The nanobody covered a largely helical surface of its target, a TusE/DsrC/DsvC family sulfur relay protein from Thermodesulfobacteriota. Tyrosines and alanines lay there among charged side chains, with a loop near the C-terminus alongside.

Target sequence: MTSIESTGQPALILCTEDGTEIEFDEEGYFMDETQWSEAVCRKLAAQCGLTEMQDQHWKVLYAYREFYAYNGRAPLNKHLKSATGMSVLEMERLFPGGLKNGARRLCGLPNPKTCQ

Starting nanobody: EVQLVESGGGLVQAGGSLRLFCAASGFTFDIHPMAWLRQAPGKRREWVADILLDGRTGYADSVKDRFTISRDNAKNTVSLQMNSLKPEDTAIYFCARVNLKRIRPNRNSRSGYDYWGQGTQVTVSS

Every structure and every effect on binding described here came from computation rather than experiment. Numbering is sequential along each chain, not by an antibody scheme.

At the start, the binder's CDR1 met target K59, Y62 and E66, and CDR2 met target A63, E66 and Y70. CDR3 ran along the same helix and reached target E33, L109 and P110. Each trial made replacements in the best design so far, the parent, and was judged against it.

Predicted affinity for the target improved after R102->T. In CDR3, arginine had grazed target R65 and A69, whereas threonine grazed only R65, and binder D50 lost its hydrogen bond to target Y70. These contacts did not explain the gain. The replacement was carried forward.

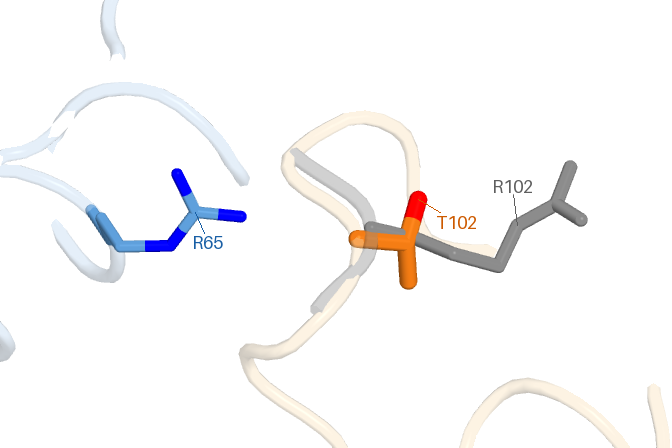
R102->T beside target R65, with the old side chain gray, the new one orange and the target's residues blue. In every panel, a dashed line is a polar contact in that particular model; the text follows the consensus of the predictions, so the two can differ.

In the I103->S variant, modelled recognition of the target was far poorer. This CDR3 isoleucine had nestled against target E33, R65, Y68, L109 and P110, and with serine no reliable pose emerged. A small polar group probably could not replace that nonpolar packing, and I103 stayed.

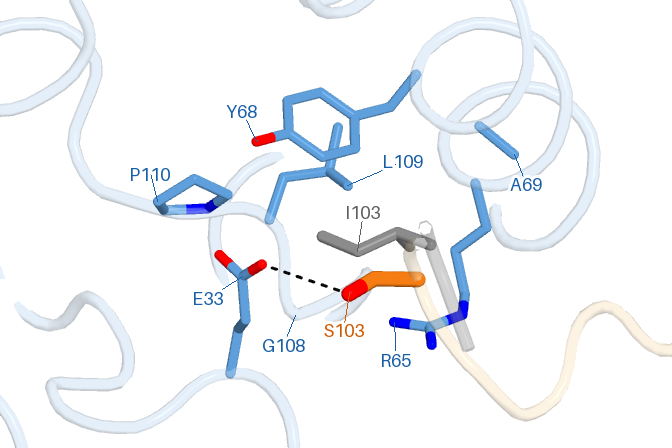
I103->S among target E33, R65, Y68, L109 and P110.

Introduced into the binder, V98->M/I103->F lowered predicted affinity. In CDR3, methionine pressed on target Y70, which valine had only brushed. Phenylalanine gained target A69 and G108 but lost P110, while binder L53 came away from target A83. The ring may have fitted poorly, though neither replacement was isolated. Both were dropped.

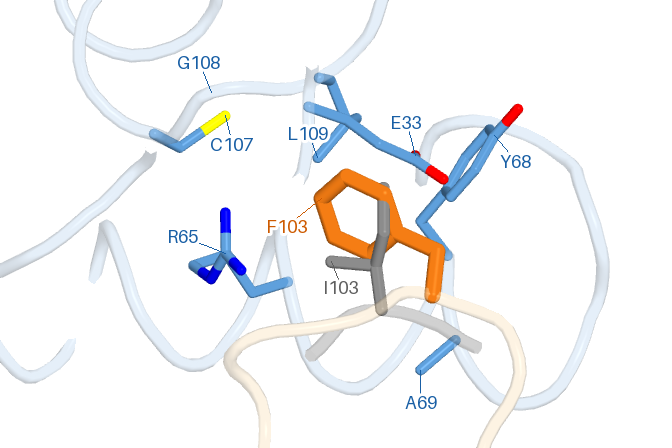
I103->F among target E33, R65, Y68, A69, G108 and L109.

Computed affinity after T28->S was essentially unchanged. The CDR1 threonine had hydrogen-bonded to target D55, which serine scarcely reached, so that bond seemed to contribute little. The parent was retained.

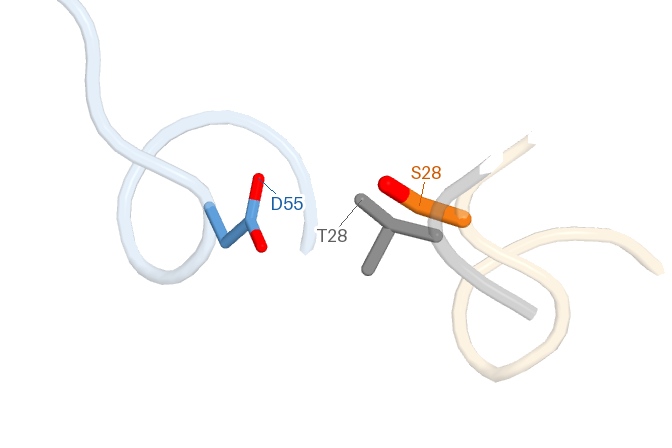
T28->S beside target D55.

In the L52->F/D54->S variant, predicted recognition was intact. Within CDR2, phenylalanine lay against target E66 and Y70 as leucine had, while serine kept target A83 but lost S82. Binder P105 gained contact with target Y70. The changes brought no net benefit and were not kept.

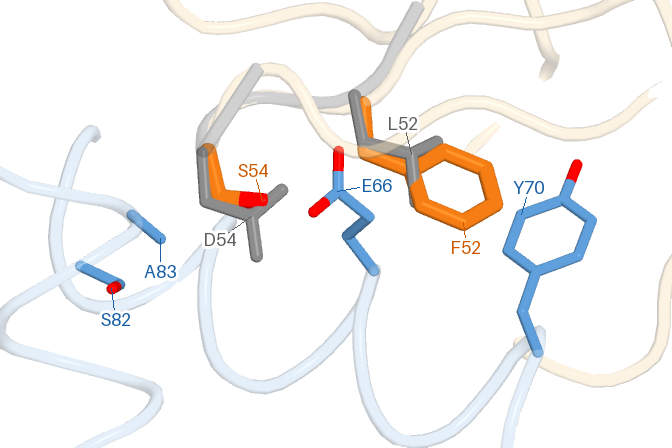
L52->F/D54->S with target E66, Y70, S82 and A83.

Introducing L52->Y/I103->L roughly conserved the expected affinity. Tyrosine kept the contacts with target E66 and Y70, and binder P105 again gained Y70. Leucine held target E33, R65, Y68 and L109 but lost P110, suggesting that an aliphatic side chain of equal size could serve at 103. The parent stood.

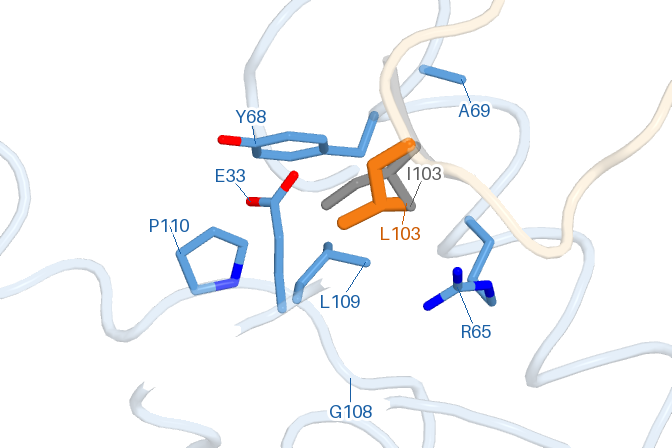
I103->L among target E33, R65, Y68, L109 and P110.

Predicted affinity after I103->V fell sharply. Isoleucine's fit between the target's helix and its L109 and P110 gave way to a complex that could not be placed with confidence. Valine is also branched and nonpolar but one carbon smaller, so reach appeared to matter. It was discarded.

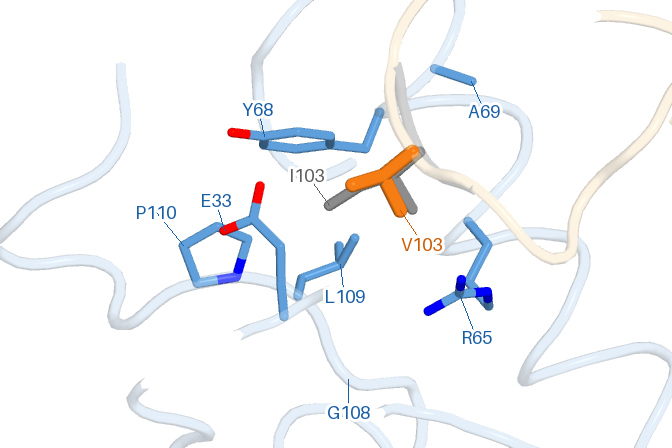
I103->V among target E33, R65, Y68, L109 and P110.

In the L52->F/I103->F variant, modelled recognition was poorer. Binder F52 kept target E66 and Y70, while F103 again traded target P110 for A69 and G108. Binder V98 and P105 gained target Y70, but L53 lost target A83 and R104 lost its salt bridge to target E33. Since F52 had been tolerated in another pairing, F103 was the likelier cause. Neither was kept.

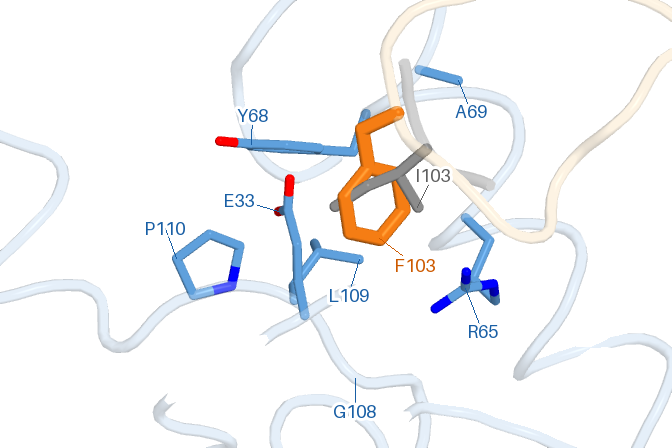
I103->F among target E33, R65, Y68, A69, G108 and P110.

Placed in the binder, L52->Y/R107->K severely compromised predicted affinity. Binder L52 and R107, in CDR3, had both rested on target Y70, and the variant had no dependable pose. Earlier tolerance of Y52 cast suspicion on lysine, which lacks arginine's flat guanidinium group, though the combination could have been responsible. The pair was rejected.

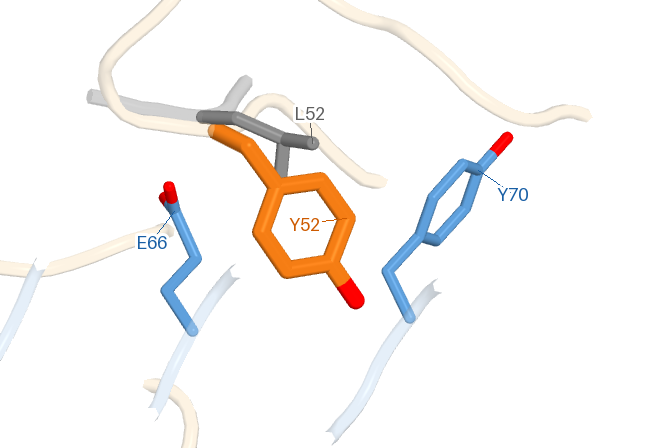
L52->Y beside target E66 and Y70.

Computed affinity after D50->E/V98->I stayed about the same. The longer glutamate in CDR2 settled against target Y70, which aspartate had only skimmed, while isoleucine, like valine, hardly met that ring. Extra contact with Y70 again brought no evident gain, and the parent remained.

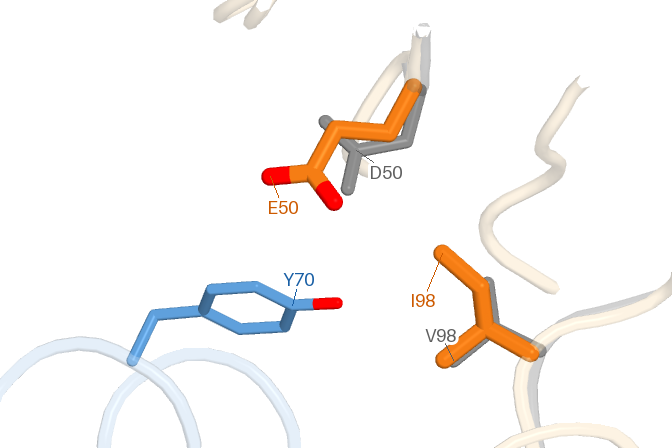
D50->E/V98->I beside target Y70.

In the I103->Y variant, predicted recognition was poorer. No trustworthy pose showed what replaced isoleucine's contacts around target Y68 and L109. Together with the phenylalanine variants, this suggested that the site accommodated aromatic rings badly. Isoleucine was retained.

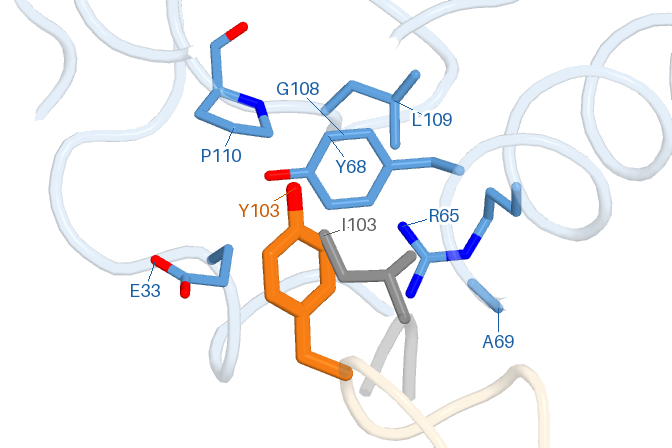
I103->Y among target E33, R65, Y68, L109 and P110.

Introduced into CDR2, L53->R/D54->L improved predicted affinity. Arginine preserved leucine's packing against target A63, E66 and A83 and its main-chain hydrogen bond to E66, and added hydrogen bonds to the backbone of target K59 and A83. A long side chain tipped with donors is well suited to reaching backbone carbonyls. Binder L54 covered target S82 and A83 as aspartate had, without the charge. This trial did not separate the two replacements, and both entered the parent.

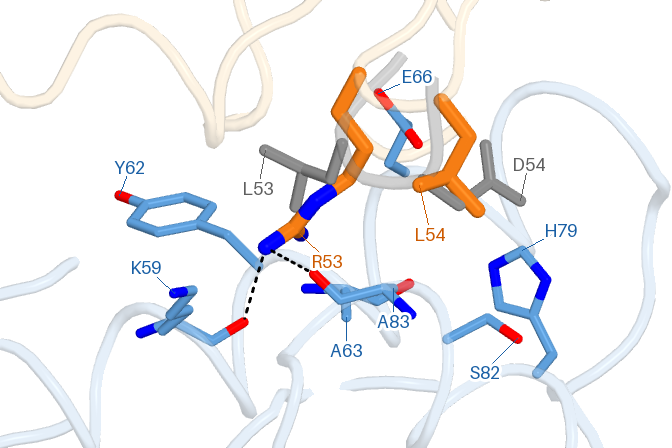
L53->R/D54->L with target K59, A63, E66, S82 and A83.

Modelled affinity after K101->G improved. This CDR3 position bonded to target R65 through its own backbone both before and after, and binder H32 gained contact with target Y62. Glycine may have let the loop settle, or removed an unfavorable positive charge near R65. It was carried forward.

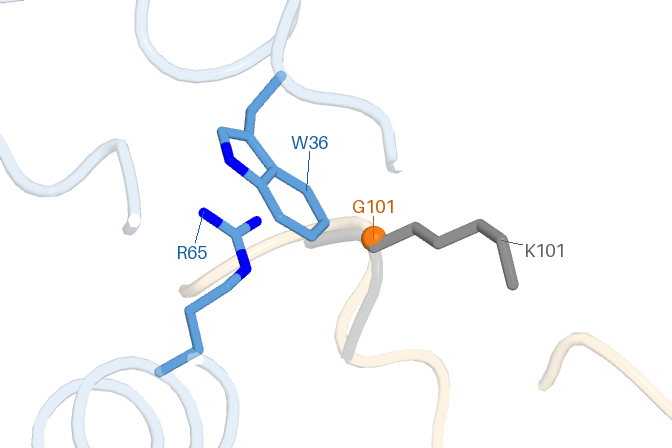
K101->G with target W36 and R65.

In the R53->Q/L54->I variant, computed recognition was poorer. Glutamine kept the main-chain bond to target E66 but lost the bond to K59 and the packing against A63, E66 and A83. Isoleucine still covered target S82 and A83, so the shorter side chain at 53 was the more probable cause. The parent was kept.

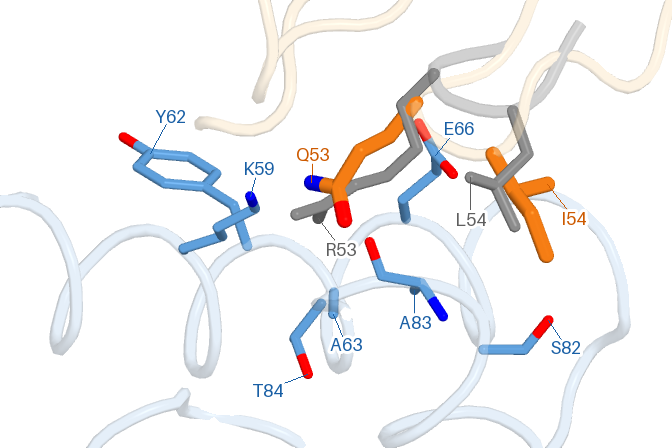
R53->Q/L54->I with target K59, A63, E66, S82 and A83.

Introducing P33->N/V98->F greatly compromised the expected affinity. Binder P33 in CDR1 had lain against target E66 and Y70, with V98 at the fringe of Y70, and the variant could not be positioned reliably. Losing proline's rigidity, crowding by phenylalanine, or both might have been responsible. Neither was adopted.

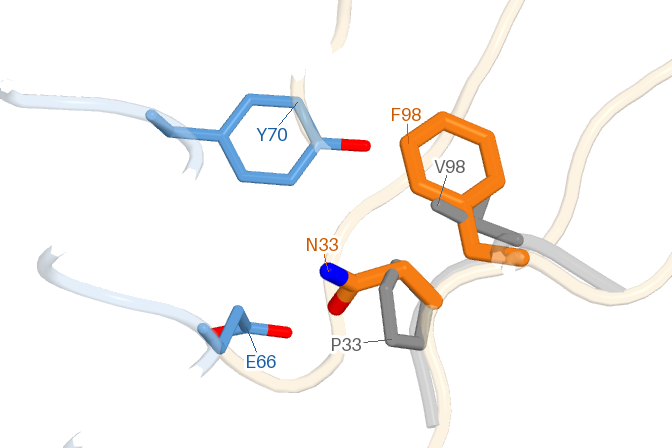
P33->N/V98->F laid onto the parent's pose, with target E66 and Y70.

Predicted affinity after R53->L was greatly reduced. Leucine retained target A63 and E66 but lost the K59 backbone bond and the A83 contact, and binder P33 parted from target Y70. Because L54 stayed in place, this reversion isolated arginine's importance in this parent, and R53 remained.

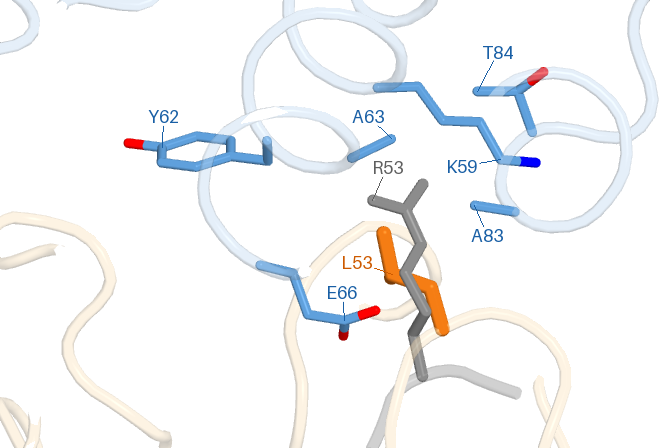
R53->L with target K59, A63, E66 and A83.

In the V98->P variant, modelled recognition was poorer. Both residues made only glancing contact with target Y70, so the contacts offered no explanation. Proline may have strained the base of CDR3, and valine stayed.

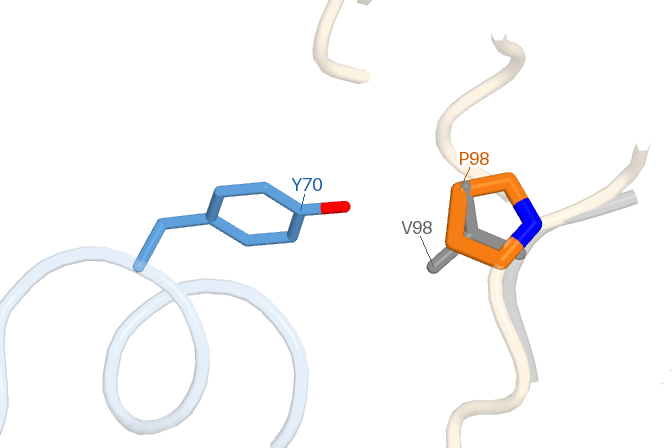
V98->P beside target Y70.

Introduced into the updated parent, I103->S gave a far lower predicted affinity. This time serine could be placed: it hydrogen-bonded to target E33 and lay against E33 and Y68, but lost R65, L109 and P110. The polar bond apparently could not repay the lost packing, and the parent stood.

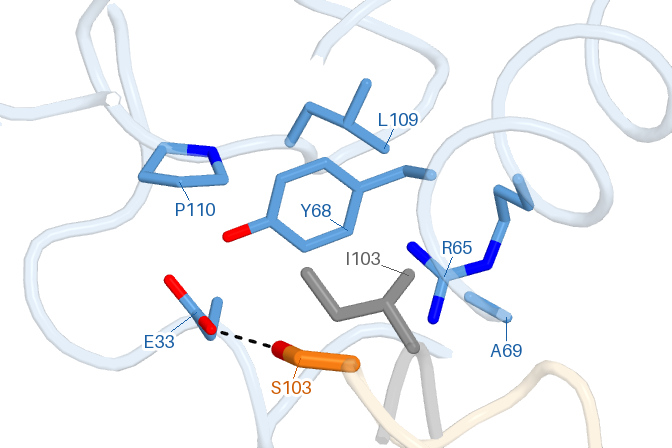
I103->S among target E33, R65, Y68, L109 and P110.

The best design overall carried L53->R/D54->L/K101->G/R102->T. Its predicted binding was far better than that of the start, with moderate confidence in the modelled interface.

Final sequence: EVQLVESGGGLVQAGGSLRLFCAASGFTFDIHPMAWLRQAPGKRREWVADILRLGRTGYADSVKDRFTISRDNAKNTVSLQMNSLKPEDTAIYFCARVNLGTIRPNRNSRSGYDYWGQGTQVTVSS

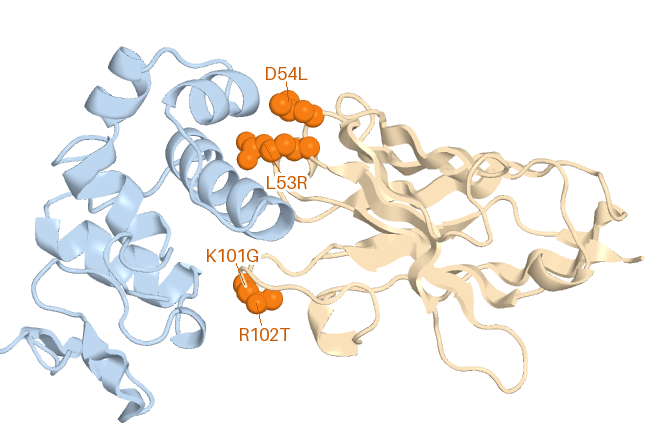
The whole final complex, with the target pale blue, the binder pale orange and side chains that differ from the start as orange spheres.

The predictions favored a binder with two anchors. Position 103 called for an aliphatic side chain large enough to span target E33, R65, Y68 and L109: isoleucine, or possibly leucine, which was tolerated in a pair. Position 53 called for arginine, lying across target A63, E66 and A83 and bonding to the backbone of K59. Around these, binder I31, H32, P33, L52 and L100 covered the helix bearing target Y62, E66 and Y70, the backbone at 100 and 101 held target R65, and binder R104 paired with target E33. Glycine at 101 and threonine at 102 were preferred to the original basic residues, while leucine at 54 was never tested alone.

The predictions disfavored smaller or aromatic side chains at binder position 103, leucine and probably glutamine at 53, and proline at 98. They also advised caution at binder P33 and R107, although each was replaced only in a pair, and no variant that added packing against target Y70 came out ahead.